Designing a minibinder against a Burkholderiaceae methyltransferase

The target was a TIGR04325 family methyltransferase from Burkholderiaceae.

Target sequence: MGAFAWMHGALDALHDAPGVWHLRRASAERKFAANTRSNLFRGVFDSAEAALASAPKTRPLSYDNADSAELYLRRLKIDDYDHPSMFWLQNGFQAGLRSVVDLGGSVGIKYFAFSPFIDFPADLRWRVIDMPAVARRGREFAASRGAPSHLSFSDDVADIDGIDMLFVSGTLQYLPQTLDQILASLARKPRRIVVNTTAIHPTRDFFTLNSIGTAFCAYRVQSRDRFVDSVLAQGYTLRDEWRNIGKQLRLPFSPGHGLEDYKGFCFEASA

Starting minibinder: MYEKFYNDKKLLNILKAFFKDYKGEEFKDDEELKRELEKAKYDEWLDFSVRGIIYMKQAPNEESLKEYIEWLKSKKR

A model of the two together, with the target as the first chain:
Amino acid sequence: MGAFAWMHGALDALHDAPGVWHLRRASAERKFAANTRSNLFRGVFDSAEAALASAPKTRPLSYDNADSAELYLRRLKIDDYDHPSMFWLQNGFQAGLRSVVDLGGSVGIKYFAFSPFIDFPADLRWRVIDMPAVARRGREFAASRGAPSHLSFSDDVADIDGIDMLFVSGTLQYLPQTLDQILASLARKPRRIVVNTTAIHPTRDFFTLNSIGTAFCAYRVQSRDRFVDSVLAQGYTLRDEWRNIGKQLRLPFSPGHGLEDYKGFCFEASA
Amino acid sequence: MYEKFYNDKKLLNILKAFFKDYKGEEFKDDEELKRELEKAKYDEWLDFSVRGIIYMKQAPNEESLKEYIEWLKSKKR
């Protein structure tokens, strides 16, 4: 027992030695550069530009590209941490809200995943906003699944203007604007904002470099209080906040910057 | 994934109340509830409901959890 624990402690100390640490870091950088499949992160930067400037030359920077239909079908599921989002959307429908913008919603993944469980009103309008190639693929994907009349696709963020509910899941970290900047650009702000799967650090604001396997992307991580306060400053109150339990951001060699959980929020326009 | 939460006594009491109101089932102890939860994994609406209650319990606002549970009960399946 003690000898076994001592041996593990000695091995751990060896791994943290300066020479070994540098070898481990170089090995991790090679794996990051060669990544083709995993969602990996590395580095801490003061800006999106600095993060992108650090990228290996092994993959293009950011992309507007569609995936295969087979890949989208495998993503048609409810994650456990989607339940608060589904509640706040359903609650909004019960309160009379009808139009939804699904910002960064891909080919309508969450529309299709949620529809068996939540009660869509007959006069629903659901608009996905994504990059041009993804929006085009989304129209094709929706057609292959029955072309629901209330589902549409756009590539223009201005199409948020005047809608009842803004739904943003897994998207804010990739955008060139923050949520408060987007809201400030609108003439008619949404009555409700449902945010999910968002990289929120308890206290730190920074950028990291994200490898998605096919590209490198700048990735914004926002401190909790700064993020929340910025949205409240646009005329909102915070109705709810939850953890995406088990959705982690692992940042090797950057202690204190990783995330044990992502976050979700519901904001309501002030009366 | 339910099993991660079996030590949360407040959650188990909320789930007992849900099953009483939704299915008319009463449990003499937590072990009876846990056995019912294992069966609930194989019913699509019950599994959805239990997972939803677990995650909505994290909400800082008890009102939102209460409203969610009322909605789940209204869907009677």

Every structure and outcome described here was predicted by computation rather than measured.

1. Swapping the binder's tyrosine 55 to arginine, in helix 4, left the ranking about the same. The tyrosine had rested against the target's Asp80, Tyr81, Pro84 and Ile245. Arginine reached only Asp80, but formed a salt bridge there that may have offset the lost packing. The starting design was kept.

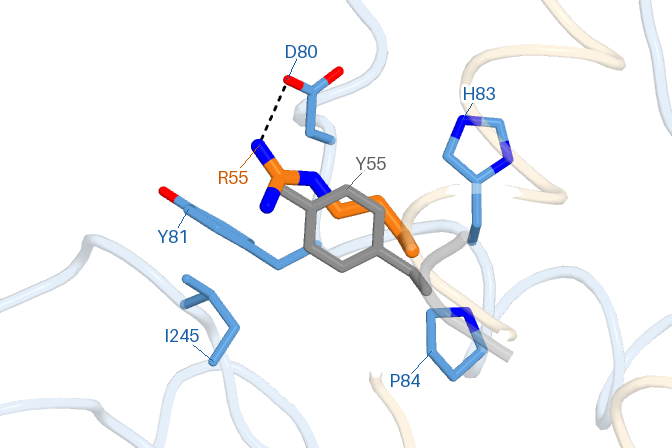
Binder tyrosine 55 (gray) to arginine (orange), with target Asp80, Tyr81, Pro84 and Ile245 in blue. Dashes in these pictures mark polar contacts in a single prediction; a bond that most other predictions lack is treated as absent in the text.

2. A variant taking tryptophan 71 to serine, in the binder's helix 5, scored far below the starting design. The broad indole ring had covered the target's Gln90 and Ile118, whereas serine held no stable contact. That patch probably needed a large side chain to bury it.

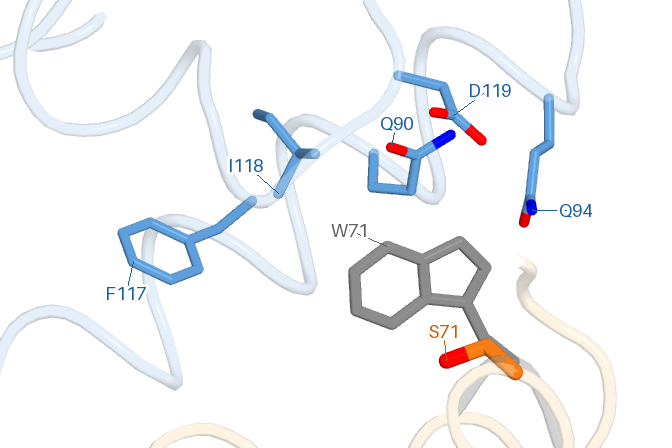
Binder tryptophan 71 to serine, with target Gln90, Phe117, Ile118 and Asp119.

3. Changing the binder's tyrosine 55 to glutamine ranked better, giving a new best design so far. Glutamine stayed against the target's Asp80 and Tyr81 but gave up Pro84 and Ile245, so the contacts did not readily explain the gain. Binder Asn61 added a hydrogen bond to the backbone of target Arg239, but that had also appeared in the arginine variant.

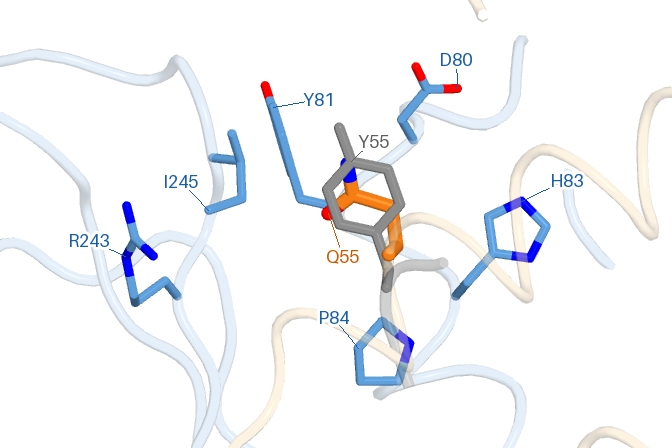
Binder tyrosine 55 to glutamine, with target Asp80, Tyr81, Pro84 and Ile245.

4. Alanine 59 to glycine and proline 60 to asparagine, where the binder's helix 4 gives way to a loop, together scored above the best design so far and were kept. Position 59 only grazed the target's Glu241 and Trp242, before and after. Proline had leaned on target Glu241, while asparagine just brushed it and Asp240. Binder Trp71 gained contact with target Phe117 and a hydrogen bond to Asp119, and binder Ser64 lost its bond to target Asp240. A more flexible turn may have let the helices resettle, though neither swap was tested alone.

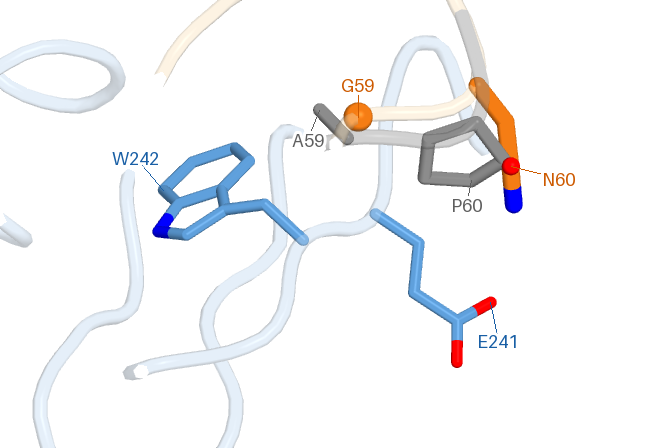
Binder alanine 59 to glycine and proline 60 to asparagine, with target Glu241 and Trp242.

5. With glutamine 58 to phenylalanine in helix 4 and glutamate 67 to leucine in helix 5, the binder ranked better, and both swaps were carried forward. Position 58 traded contact with target Ile245 for a backbone hydrogen bond to Arg243. Leucine lost glutamate's hydrogen bond to target Asn91 but stayed against Phe87, a natural partner for a nonpolar side chain. Binder Gly59 also bonded backbone to backbone with target Arg243, and binder Asn60 bonded to target Asp240. The credit could not be divided between the swaps.

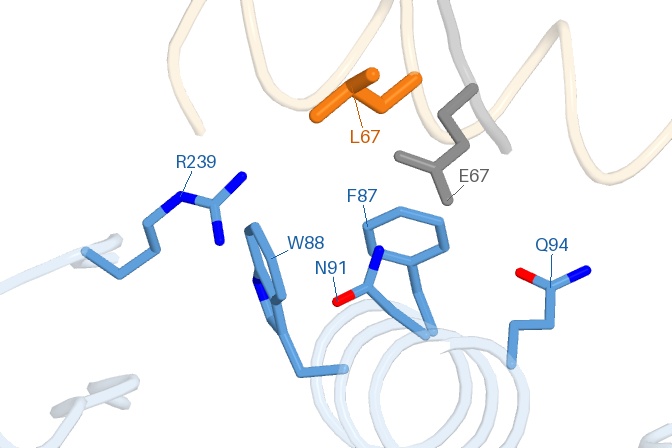
Binder glutamate 67 to leucine, with target Phe87, Trp88 and Asn91.

6. Swapping the binder's glutamine 55 to leucine was expected to hurt. By now the glutamine touched the target's Asp80, Tyr81 and Pro84 and hydrogen bonded to the backbone of Arg243. Leucine retained only Asp80, perhaps because its shape fitted this spot poorly.

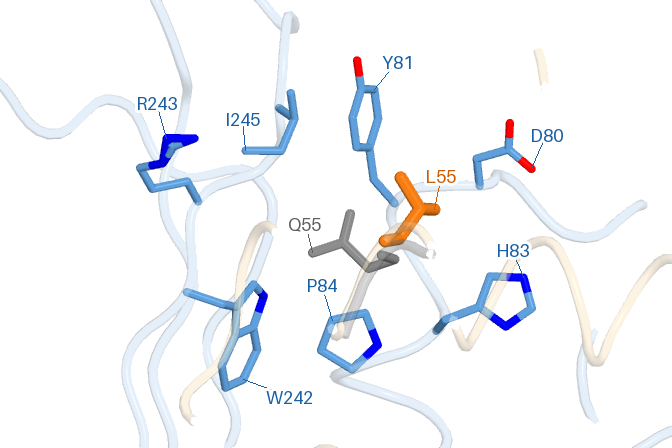
Binder glutamine 55 to leucine, with target Asp80, Tyr81, Pro84 and Arg243.

7. Glutamine 55 to valine scored about level with the best design so far and was not adopted. Valine lacked the hydrogen bond to target Arg243 but nestled against Asp80, His83 and Pro84. That bond therefore seemed dispensable when a compact side chain kept enough contact with the target helix.

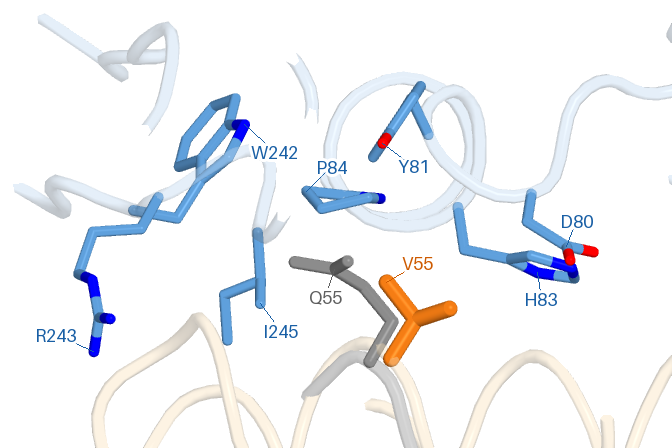
Binder glutamine 55 to valine, with target Asp80, His83, Pro84 and Arg243.

8. Combining glutamine 55 to valine with asparagine 60 to isoleucine made the binder rank worse. Since valine alone had been neutral, the loop swap was the likely cause. Isoleucine still touched target Trp242, but it lost Pro84 and set a nonpolar group against the charged Asp240, where asparagine had offered a hydrogen bond.

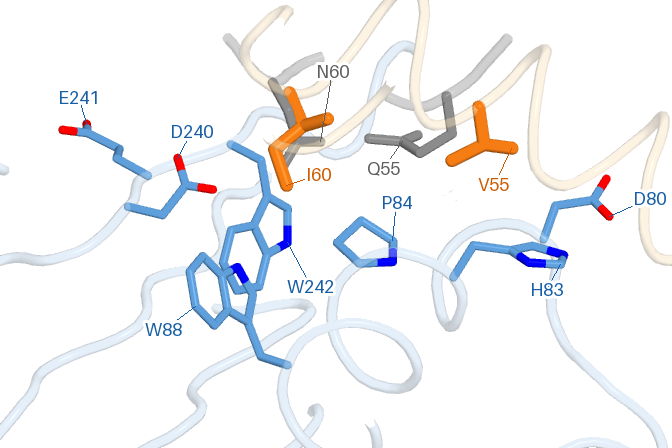
Binder glutamine 55 to valine and asparagine 60 to isoleucine, with target Asp80, His83, Asp240 and Trp242.

9. Leucine 67 to phenylalanine plus tyrosine 68 to valine, neighbors in the binder's helix 5, ranked far worse. Both positions still met target Phe87, but valine lost the tyrosine's packing and hydrogen bond with target His83. That loss was a plausible cause, although the bulkier ring at 67 could have contributed.

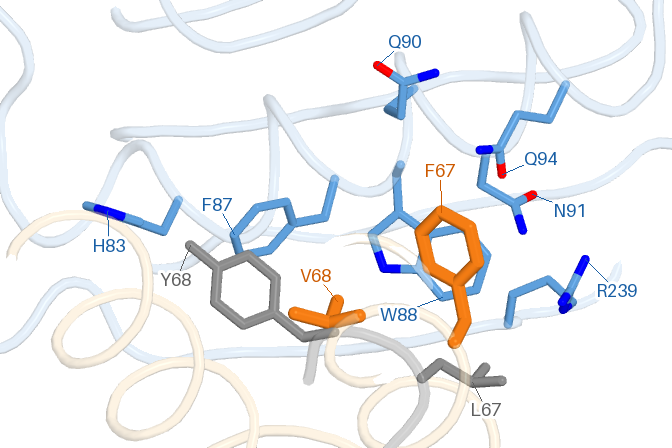
Binder leucine 67 to phenylalanine and tyrosine 68 to valine, with target His83 and Phe87.

10. The variant with glutamine 55 to isoleucine and asparagine 60 to serine ranked about the same, so the best design so far stood. Isoleucine lay against the target's Asp80 and Pro84, and serine preserved the hydrogen bond to target Asp240. This fitted the idea that binder position 60 benefited from a small hydrogen bond donor.

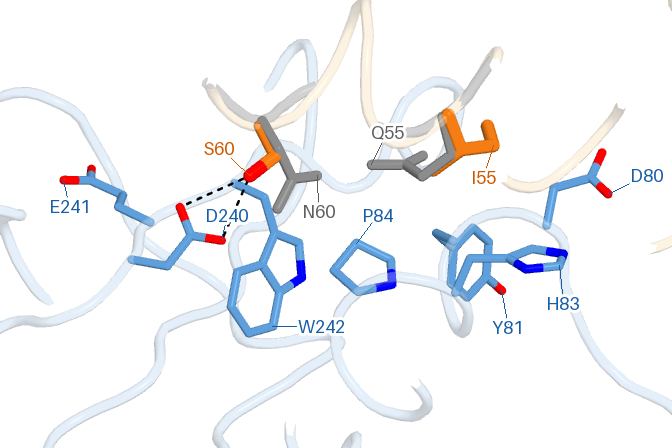
Binder glutamine 55 to isoleucine and asparagine 60 to serine, with target Asp80, Pro84 and Asp240.

11. Taking the binder's tyrosine 68 to glutamate scored far below the best design so far. The variant could not be placed reliably on the target, so its contacts were unknown. Tyrosine had sat against target His83 and Phe87 while hydrogen bonding to the histidine, and a shorter, charged side chain presumably could not fill that role.

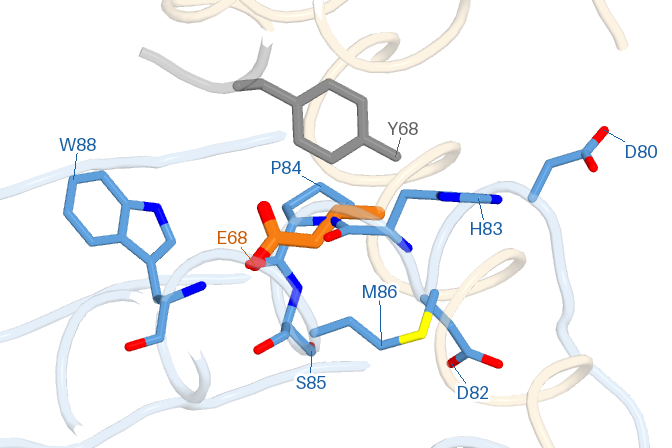
Binder tyrosine 68 to glutamate, overlaid on the earlier design's pose, with target His83, Pro84 and Met86.

12. Arginine 51 to leucine in the binder's helix 4, together with asparagine 61 to lysine in the following loop, was expected to hurt greatly. No dependable bound arrangement emerged. Arginine had formed a salt bridge with target Asp80, whereas the asparagine had only skimmed target Asp240. Losing the bridge was the likelier explanation, but the variant did not isolate it.

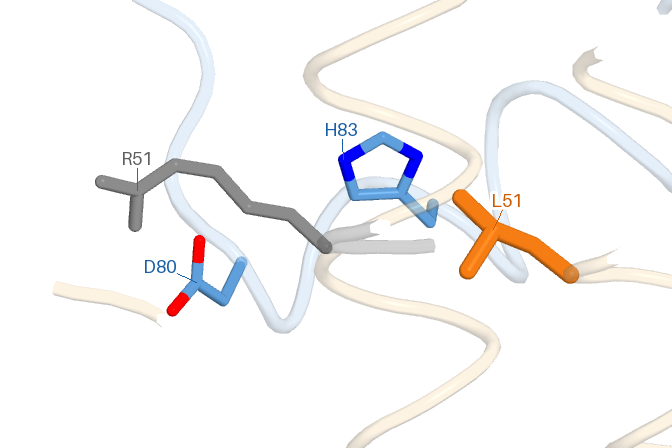
Binder arginine 51 to leucine, overlaid on the earlier design's pose, with target Asp80 and His83.

13. Phenylalanine 48 to lysine with arginine 51 to isoleucine, both in the binder's helix 4, ranked far worse. The phenyl ring had fitted against the target's His83, Met86 and Phe117, while lysine reached Ile78 and Phe117. Isoleucine touched target Asp80 but could not pair with its charge. Either the charge placed in a largely nonpolar patch or the missing salt bridge could have done the damage.

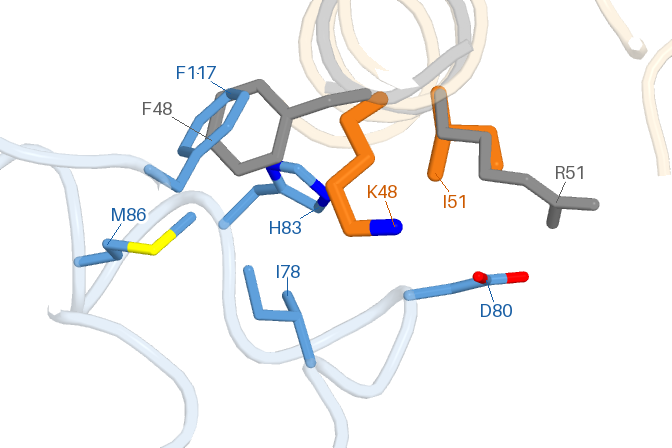
Binder phenylalanine 48 to lysine and arginine 51 to isoleucine, with target Asp80, Met86 and Phe117.

14. With serine 64 to arginine in helix 5, the binder scored below the best design so far. Serine had simply hydrogen bonded to target Asp240. Arginine made a salt bridge there and spread over Pro84, Phe87 and Trp88, but binder Gln55 lost its hold on the target's Tyr81, Pro84 and Arg243. The added bulk may have disturbed the neighboring fit.

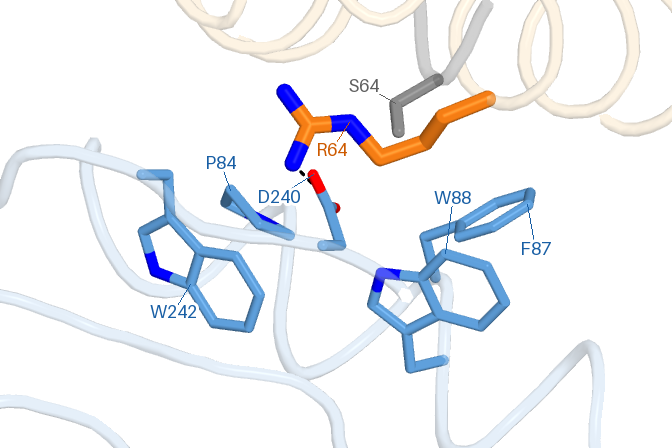
Binder serine 64 to arginine, with target Pro84, Phe87, Trp88 and Asp240.

15. Leucine 67 to alanine and lysine 75 to proline, in the binder's helix 5, left the ranking essentially unchanged and were not kept. Alanine still reached target Phe87. Proline, near the chain's end, gave up lysine's salt bridge to target Asp119 and hydrogen bond to the Phe117 backbone. Those links may have mattered little, or new contacts from binder Gln55 and Phe58 to target Ile245 may have compensated.

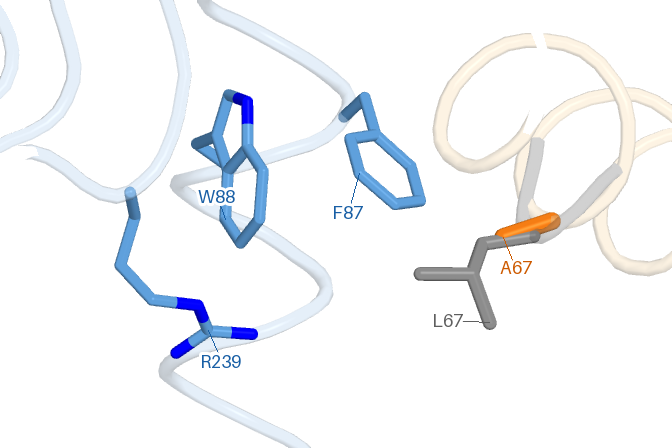
Binder leucine 67 to alanine, with target Phe87, Trp88 and Arg239.

16. Pairing serine 64 to arginine with lysine 75 to tyrosine in the binder ranked worse. Arginine again formed a salt bridge with target Asp240, while binder Phe58 and Gly59 lost their backbone bonds to target Arg243. Tyrosine touched target Asp119 without a salt bridge and bonded to the backbone of Pro116. Arginine alone had already ranked worse, and the tyrosine did not rescue it.

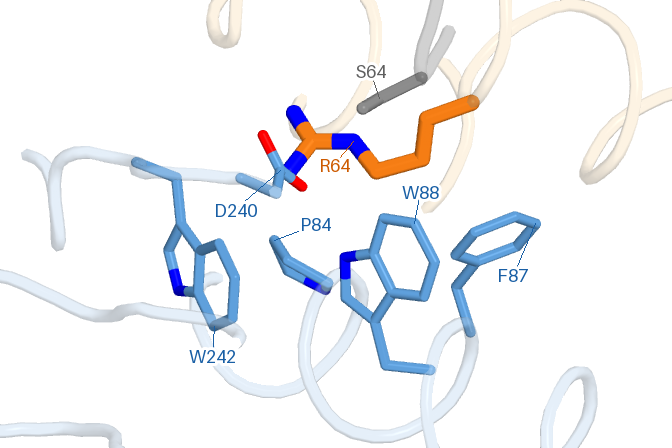
Binder serine 64 to arginine, with target Pro84, Phe87, Asp240 and Trp242.

The best design overall was variant 5, which ranked far better than the start and had a confidently predicted interface. It carried tyrosine 55 to glutamine, glutamine 58 to phenylalanine, alanine 59 to glycine, proline 60 to asparagine and glutamate 67 to leucine.

Final minibinder: MYEKFYNDKKLLNILKAFFKDYKGEEFKDDEELKRELEKAKYDEWLDFSVRGIIQMKFGNNEESLKLYIEWLKSKKR

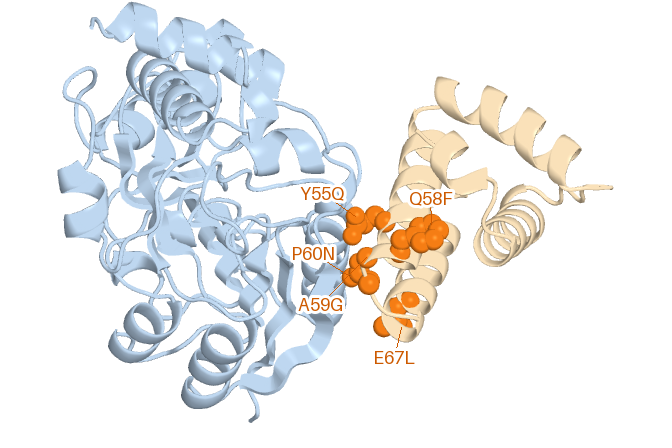
The whole final complex, with the target pale blue, the binder pale orange and side chains that differ from the start as orange spheres.

The predictions favored a binder that laid aromatic rings across the target's His83, Met86, Phe87, Phe117 and Ile118. The evidence was clearest for binder Tyr68 and Trp71, where single swaps to smaller polar residues were expected to hurt greatly. Binder Phe48 and the positive charge of Arg51, facing target Asp80, also looked worth keeping, although both were changed only in double swaps.

Along the target strand from Asp240 to Arg243, the predictions favored backbone hydrogen bonds from binder Phe58 and Gly59, with small polar side chains at binder positions 60 and 64 bonding to the aspartate. Binder position 55 did best with glutamine or a beta-branched residue such as valine, and position 67 suited a modest nonpolar side chain against target Phe87. The binder choices to avoid, on these predictions, were leucine at 55, isoleucine at 60, arginine at 64 and, above all, loss of the aromatic rings at 68 and 71.